Nanobody variants against a putative transcriptional regulator from Sulfolobaceae

The target, a putative transcriptional regulator from Sulfolobaceae, has the sequence: MESRSPGEEVKSICPIVETIKIIGTESRLIVLRYLFDGPKGFNQLLRLTGLSSKTLSSTLKFMEESGIVERKVVATRPFKVEYTLTQKGKDLESLFKQMGQWGEKWVLNRGS

The starting nanobody, numbered sequentially rather than by an antibody scheme, is: EVQLVESGGGLVQAGGSLRLSCVASGIDISYDVLAWYRQPPGNERDWVATILDDLTNYADSVKGRFTVSRDNAKNTLYLQMNSLEPEDTATYYCWDENYQIWGQGTLVTVSS

Here is the predicted structure of the unmutated complex.
């Protein structure tokens, strides 16, 4: 006899918490910040972000697996790739702008 | 410490085969753009083969004779070289495009 309690499944998943699970590390936030400016190569992102090679590699891999970043092949002899935002990734830009404004005012005390 | 170390080079008769290995340490190469290059004596380094995920590409001079592959569990890039010719004599280098680093090279000598 299969048992199911619909009321038990009504308790919700918080969209903000689920979003933080995806973008909520410093490395992910910093990489996203620079990708809003357009496609970047790996070495370019190393210089811009100041991340270690290991951290940048794992961060980009996760963001690609999460559908936020995609690798675009720009040459084939040998292969070369650039990292760019998907539409899912681009939709985060307005959120980042608001987070930055809040941080400037309340964390960095720039606006008092 | 980030390092690429080639091995498997040596002296082989024309028509023979060799398998080169490039073991990475200090980085995970599973999602990187990787390539093999070779430098014939007294010449510039030439591109040989490249791999991105399961996609491969080759220089015309080695197509059909050489196969590039990788084993992500061993963090290793391979080059299977068949039907070797004296013109294949060179120091062979692996290259990681993401980190823009070279291995130290392994010498392949093909005698007629």
């Amino acid at each position: 006899m299969e048992s199911r309690s619909p009321g038990e499944e009504v308790k919700s998943i918080c969209p903000i918490v689920e979003t933080i699970k995806i973008i909520g590390t410093e490395s992910r936030l910093i990489v996203l910040r620079y990708l809003f400016d357009g496609p970047k190569g790996f070495n370019q992102l190393l210089r811009l972000t100041g991340l270690s090679s290991k951290t940048l590699s794992s961060t980009l891999k996760f963001m690609e697996e999460s559908g936020i970043v995609e690798r675009k092949v720009v040459a084939t002899r040998p292969f070369k790739v650039e990292y760019t935002l998907t539409q899912k990734g681009k939709d985060l830009e307005s959120l980042f702008k608001q987070m930055g404004q809040w941080g400037e005012k309340w964390v960095l005390n720039r606006g008092s | 410490e980030v390092q690429l170390v080639e091995s498997g080079g040596g002296l082989v008769q024309a028509g023979g085969s060799l398998r080169l290995s490039c073991v990475a340490s200090g980085i995970d190469i599973s999602y990187d753009v990787l390539a093999w290059y070779r430098q014939p004596p007294g010449n510039e380094r030439d591109w040989v083969a490249t791999i991105l995920d399961d996609l491969t590409n080759y220089a015309d001079s080695v197509k059909g004779r050489f196969t590039v592959s990788r084993d992500n569990a061993k963090n290793t890039l391979y080059l299977q070289m068949n039907s070797l010719e004296p013109e294949d004599t060179a120091t062979y280098y692996c290259w990681d495009e993401n980190y823009q680093i070279w291995g130290q090279g392994t010498l392949v000598t093909v005698s007629s």

All structures and outcomes below are computed from models of the binding interface, not measured.

(1) The first mutant changes leucine 52 to tyrosine, leucine 55 to valine and tyrosine 58 to histidine in CDR2, and tyrosine 99 to tryptophan in CDR3. It greatly underperforms the starting design in silico. Originally, both leucines rest against target Phe79, the backbone of binder Tyr58 hydrogen-bonds to target Arg77, and binder Tyr99 lies against target Phe42 and Ser53. The mutant cannot be placed reliably on the target, and no single edit can be blamed.

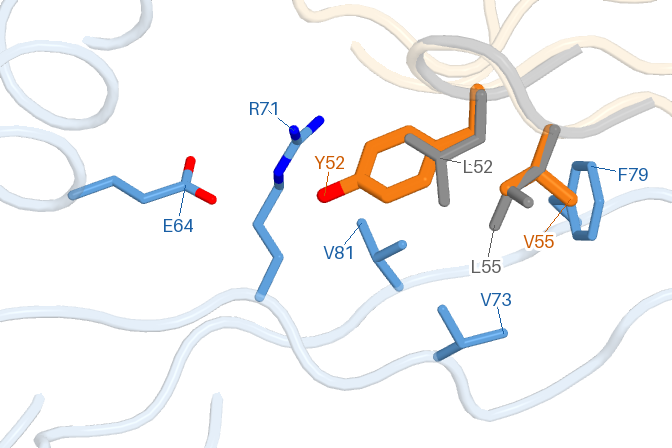
Leucine 52 to tyrosine and leucine 55 to valine on the earlier pose, with old side chains gray, new ones orange, and target residues including Arg71, Phe79 and Val81 blue. Only one of the repeated predictions is pictured each time, with dashes for its possible hydrogen bonds; the description keeps to bonds found in a majority of the models.

(2) Changing only leucine 52 to serine in CDR2 gives a mutant that underperforms the starting design by a wide margin. Leucine meets the ring of target Phe79, whereas the serine mutant has no dependable predicted pose. A small polar side chain probably cannot supply the hydrophobic contact this surface favors.

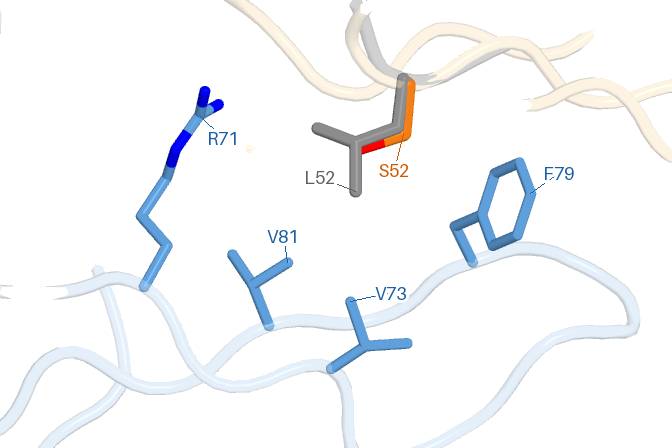
Leucine 52 to serine on the earlier pose, near target Val73, Phe79 and Val81.

(3) The edit of tyrosine 99 to glutamine, in CDR3, outperforms the starting design in silico and becomes the best design so far. Glutamine gives up the contact with target Phe42 but stays against target Ser53 and now hydrogen-bonds to it. Elsewhere, binder Asp28 gains a salt bridge to target Lys61, and binder Tyr31 settles against target Leu60 and bonds to its backbone. A polar partner for the serine hydroxyl may explain the gain, although these distant contacts could contribute.

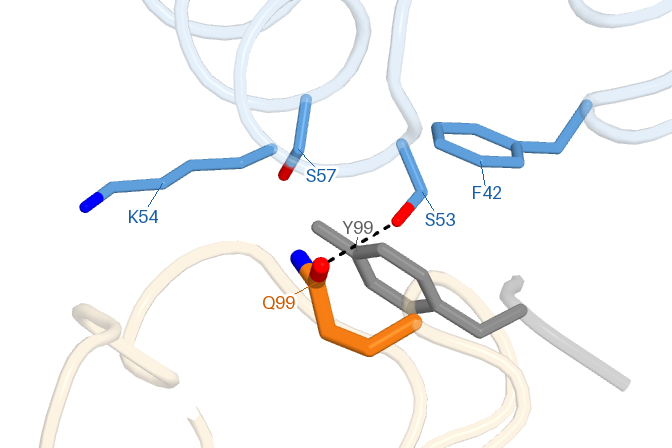
Tyrosine 99 to glutamine, with target Phe42, Ser53, Lys54 and Ser57.

(4) With aspartate 53 changed to arginine in CDR2, the mutant markedly underperforms the best design so far. Aspartate forms a salt bridge with target Arg71, and the edit puts a positive charge beside that residue instead. The new arginine pairs with target Glu64 and lies along target Lys61, but binder Asp28 and Tyr31 lose their respective salt bridge to Lys61 and packing against Glu64. Repulsion and lost contacts probably outweigh the new pairing.

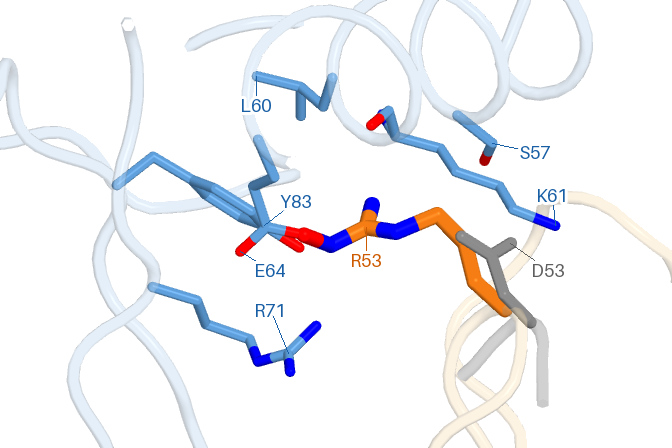
Aspartate 53 to arginine on the mutant's pose, near target Lys61, Glu64 and Arg71.

(5) This mutant combines tyrosine 31 to valine in CDR1, threonine 50 to serine and threonine 56 to tyrosine in CDR2, and glutamine 99 to histidine in CDR3. It outperforms the best design so far in silico, and all four edits are carried forward. Binder His99 keeps the hydrogen bond to target Ser53 and recovers contact with target Phe42, as suits a ring that is both polar and aromatic. Binder Ser50, like threonine, sits against target Pro78 and Phe79 and bonds to the latter's backbone, while position 56 still only grazes Phe79. Binder Val31 merely brushes target Ser57 and Arg71, abandoning the tyrosine's contacts with target Leu60, Lys61, Glu64 and Tyr83 and its backbone bond to Arg71. Binder Asp28 and Asp32 also lose their links to target Lys61 and Ser57. In exchange, binder Leu52 reaches target Val81, binder Asn57 meets Phe79, and binder Asn98 bonds backbone to backbone with target Asn43. Closer engagement by CDR2 and CDR3 may offset the CDR1 losses, but no edit can be credited alone.

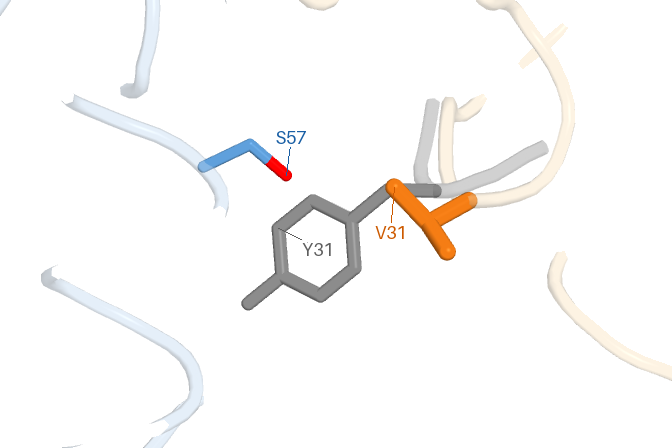
Tyrosine 31 to valine on the mutant's pose, beside target Ser57.

(6) Changing leucine 52 to glutamine in CDR2 makes the mutant underperform the best design so far severely. Leucine now touches both Phe79 and Val81 of the target, and without it the model finds no convincing arrangement. Glutamine is much closer to leucine in size than serine is, so the two results together suggest that hydrophobicity matters here.

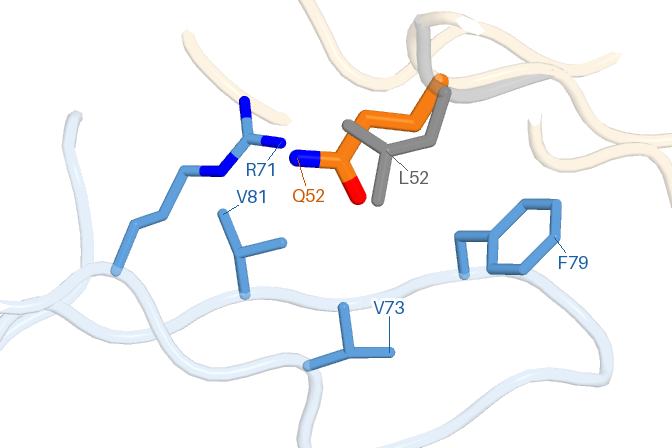
Leucine 52 to glutamine on the earlier pose, near target Val73, Phe79 and Val81.

(7) The edit of leucine 52 to phenylalanine, in CDR2, underperforms in silico, though less sharply than the polar replacements. The ring keeps leucine's contacts with target Phe79 and Val81 and extends to target Arg71 and Val73. These contacts do not explain the decline; a rigid ring may simply fit less well than a branched chain.

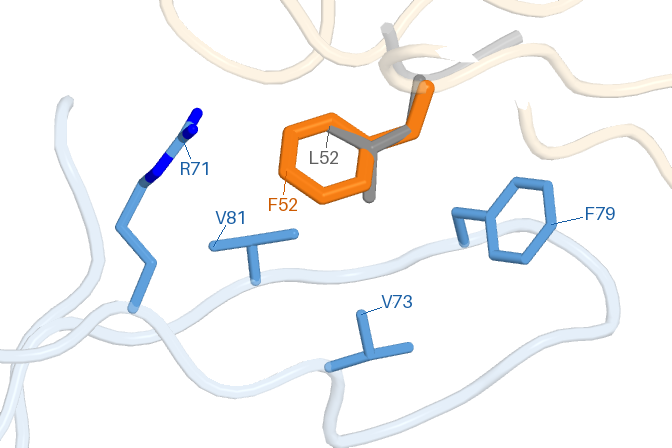
Leucine 52 to phenylalanine, with target Arg71, Val73, Phe79 and Val81.

(8) Valine 31 to leucine in CDR1 is joined by leucine 55 to valine and tyrosine 56 to phenylalanine in CDR2, and histidine 99 to leucine in CDR3. The mutant greatly underperforms the best design so far, and its placement is uncertain. Binder positions 31 and 56 are peripheral beforehand, whereas Leu55 contacts target Phe79 and His99 bonds to target Ser53. Valine has less reach and a leucine side chain cannot hydrogen-bond, so either loss could contribute.

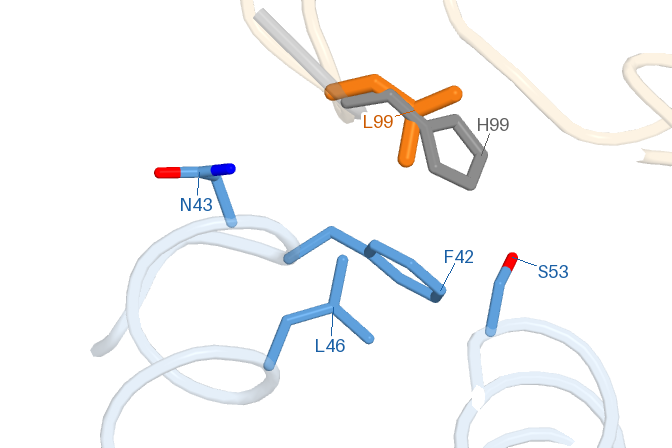
Histidine 99 to leucine on the earlier pose, near target Phe42, Asn43, Leu46 and Ser53.

(9) Here the edits are valine 33 to alanine in CDR1, leucine 52 to glutamate and tyrosine 58 to methionine in CDR2, and asparagine 98 to histidine in CDR3. Together they underperform heavily in silico. Binder Glu52 leaves target Phe79 and Val81 for a salt bridge with target Arg71. Binder Ala33 also loses Val81, binder Met58 has no stable contact, and binder His98 retains the asparagine's contacts. The pose shifts: framework Trp47 leaves target Arg77 and Pro78, binder Ser50 leaves Pro78, and binder Tyr37 engages Pro78 and the Phe79 backbone. The new contacts seem a poor exchange for the original packing.

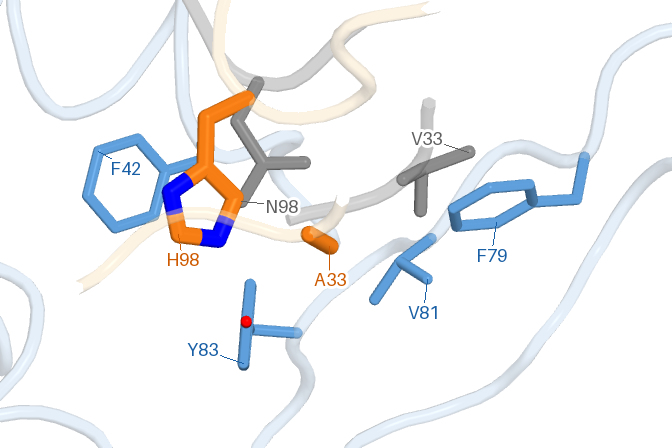
Asparagine 98 to histidine and valine 33 to alanine, with target Phe42, Phe79, Val81 and Tyr83.

(10) Within CDR2, this mutant changes isoleucine 51 to aspartate, leucine 52 to glutamate, tyrosine 56 to glutamate and tyrosine 58 to histidine. It underperforms the best design so far by a large margin, with no trustworthy pose. Binder Leu52 normally covers target Phe79, which Ile51 and Tyr56 lightly touch. Clustering carboxylates near that nonpolar ring is plausibly unfavorable, because charged groups are costly to remove from water.

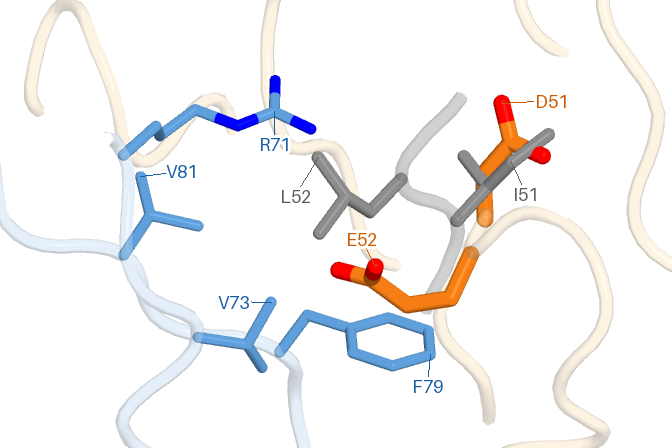
Leucine 52 to glutamate and isoleucine 51 to aspartate on the earlier pose, near target Arg71, Phe79 and Val81.

(11) In CDR3, the edit of asparagine 98 to lysine underperforms in silico. Lysine preserves both the packing against target Phe42 and the backbone hydrogen bond with target Asn43, and the backbone of binder Val31 gains a bond to target Arg71. The contacts therefore leave the result unexplained, although an added positive charge may be unwelcome at a site that already carries basic residues.

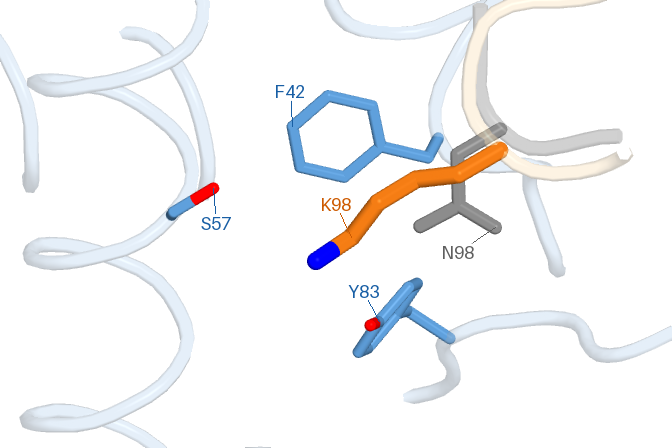
Asparagine 98 to lysine, with target Phe42, Ser57 and Tyr83.

(12) Valine 33 to methionine in CDR1 accompanies leucine 52 to phenylalanine and tyrosine 56 to arginine in CDR2, and asparagine 98 to aspartate in CDR3. The combination strongly underperforms the best design so far and yields no reliable complex. Binder Val33 and Leu52 share target Phe79 and Val81, so enlarging both may crowd that surface. Phenylalanine 52 is unfavorable alone, but the effects of the other edits cannot be separated.

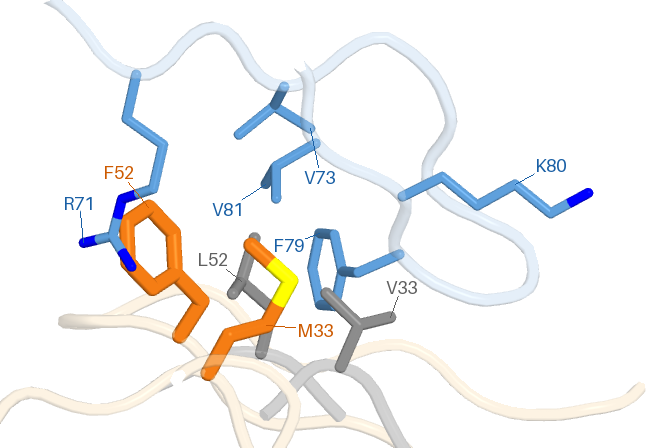
Leucine 52 to phenylalanine and valine 33 to methionine, with target Phe79, Lys80 and Val81.

(13) Changing isoleucine 51 to leucine, leucine 52 to valine, aspartate 53 to leucine and asparagine 57 to serine, all in CDR2, gives a mutant that greatly underperforms in silico. Its contacts cannot be assigned with confidence. The edits remove the charge that pairs with target Arg71 and shorten the side chain that spans target Phe79 and Val81. They also replace binder Asn57, which hydrogen-bonds to target Arg77 and the backbone of target Thr76. Any of these changes might matter.

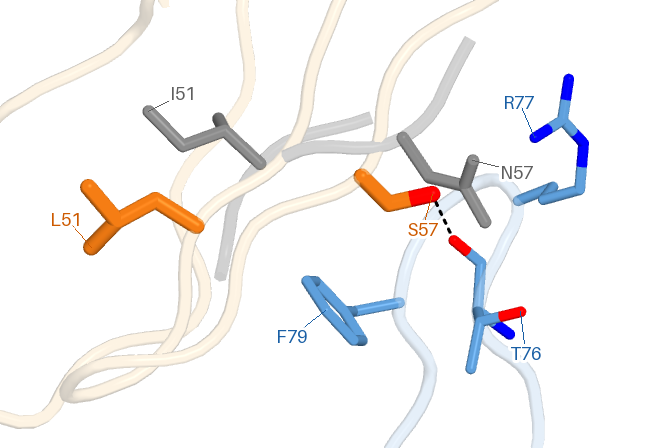
Asparagine 57 to serine and isoleucine 51 to leucine, with target Thr76, Arg77 and Phe79.

(14) This CDR2 mutant changes leucine 52 to tryptophan, leucine 55 to serine, asparagine 57 to threonine and tyrosine 58 to phenylalanine. It underperforms the best design so far severely, and its pose is unresolved. The original residues at 52, 55 and 57 all contact target Phe79. Enlarging one while shrinking or reshaping the others probably spoils their joint fit around the ring.

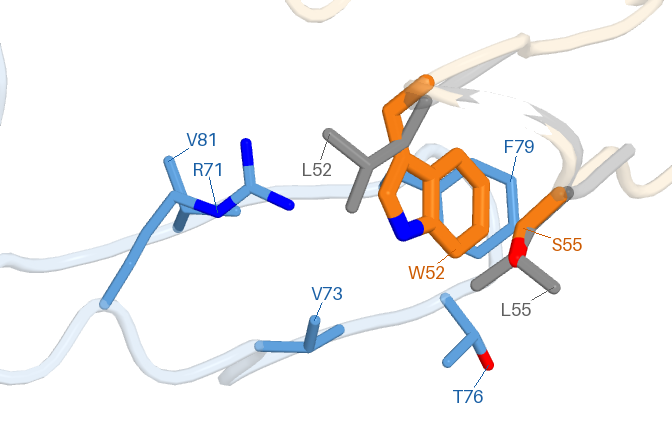
Leucine 52 to tryptophan and leucine 55 to serine on the earlier pose, near target Val73, Thr76 and Phe79.

(15) Serine 50 to leucine, leucine 52 to tryptophan and tyrosine 56 to phenylalanine in CDR2 are combined with glutamine 100 to phenylalanine in CDR3. In silico the mutant underperforms by a wide margin, without a credible pose. Leucine lacks the hydroxyl of binder Ser50, which hydrogen-bonds to the backbone of target Phe79, and tryptophan adds bulk nearby. Lost bonding and crowding are plausible causes, while the effect of replacing binder Gln100 beside target Asn43 is unclear.

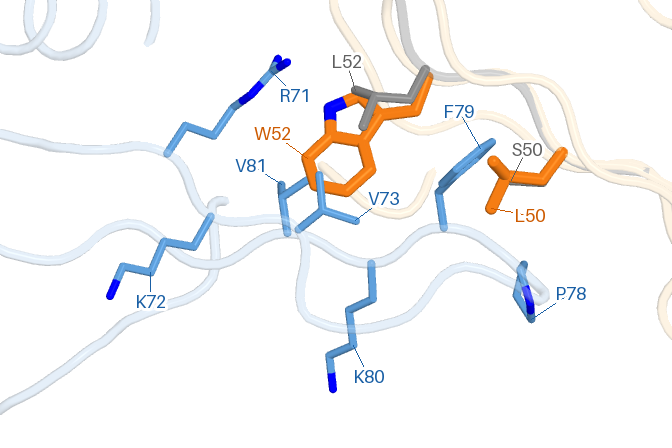
Leucine 52 to tryptophan and serine 50 to leucine on the earlier pose, near target Pro78, Phe79 and Val81.

(16) The edit of glutamine 100 to tyrosine, in CDR3, performs about as well as the best design so far and is not retained. Either side chain lies against target Asn43, which suggests that this contact tolerates an aromatic ring as readily as an amide.

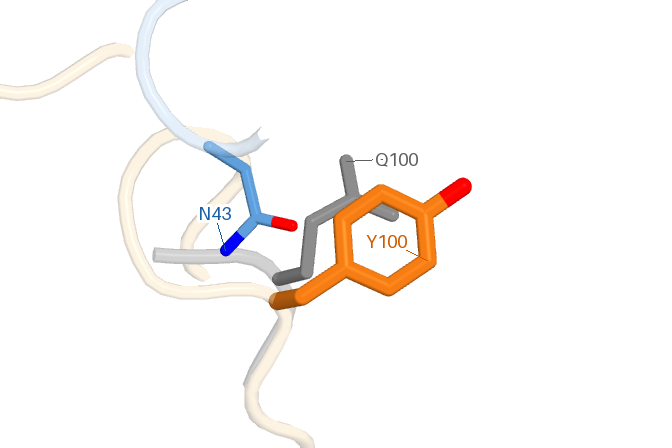
Glutamine 100 to tyrosine, beside target Asn43.

(17) Changing valine 33 to alanine in CDR1 leaves performance in silico essentially unchanged, and valine stays. Alanine still touches target Phe79 but no longer reaches target Val81. That contact appears dispensable, so this edit alone is unlikely to account for the decline of mutant 9.

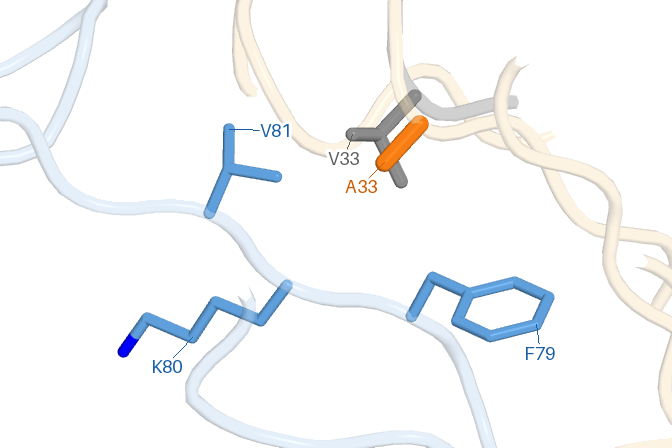
Valine 33 to alanine, with target Phe79, Lys80 and Val81.

The best design overall is mutant 5, which greatly outperforms the starting nanobody in silico and has a confidently predicted interface. Its net edits are tyrosine 31 to valine, threonine 50 to serine, threonine 56 to tyrosine and tyrosine 99 to histidine.

Its sequence is: EVQLVESGGGLVQAGGSLRLSCVASGIDISVDVLAWYRQPPGNERDWVASILDDLYNYADSVKGRFTVSRDNAKNTLYLQMNSLEPEDTATYYCWDENHQIWGQGTLVTVSS

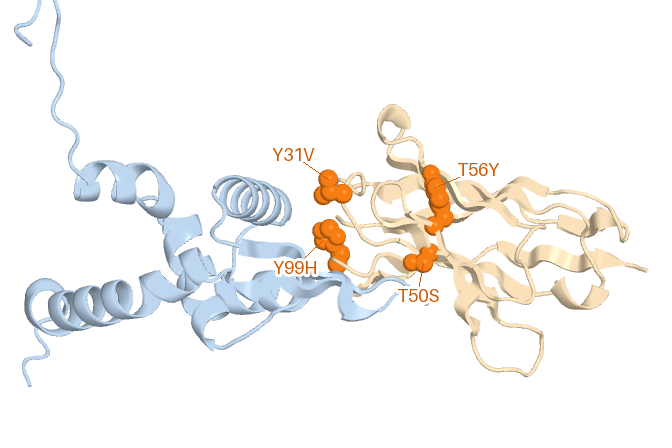
The final complex, with the target pale blue, the binder pale orange and side chains that differ from the start as orange spheres.

The predictions favor a binder that fits closely around target Pro78, Phe79 and Val81, using Val33, Trp47, Ser50, Leu52, Leu55 and Asn57. The clearest preference is for leucine at position 52, where serine and glutamine are very costly and phenylalanine is also unfavorable. Binder position 50 accommodates a small hydroxyl-bearing residue that bonds to the target backbone. Around this core, binder Asp53 and framework Asp60 pair with target Arg71 and Arg77 respectively, while binder Asn57 and the Tyr58 backbone hydrogen-bond to the loop carrying Arg77.

In CDR3, the models favor asparagine over lysine at position 98, and a side chain at 99, such as histidine or glutamine, that can hydrogen-bond to target Ser53. Alanine at 33 and tyrosine at 100 are tolerated without benefit. For predicted binding, the changes to avoid are polar or bulky residues at 52, a positive charge at 53 facing target Arg71, and wholesale reshaping of the CDR2 surface around target Phe79.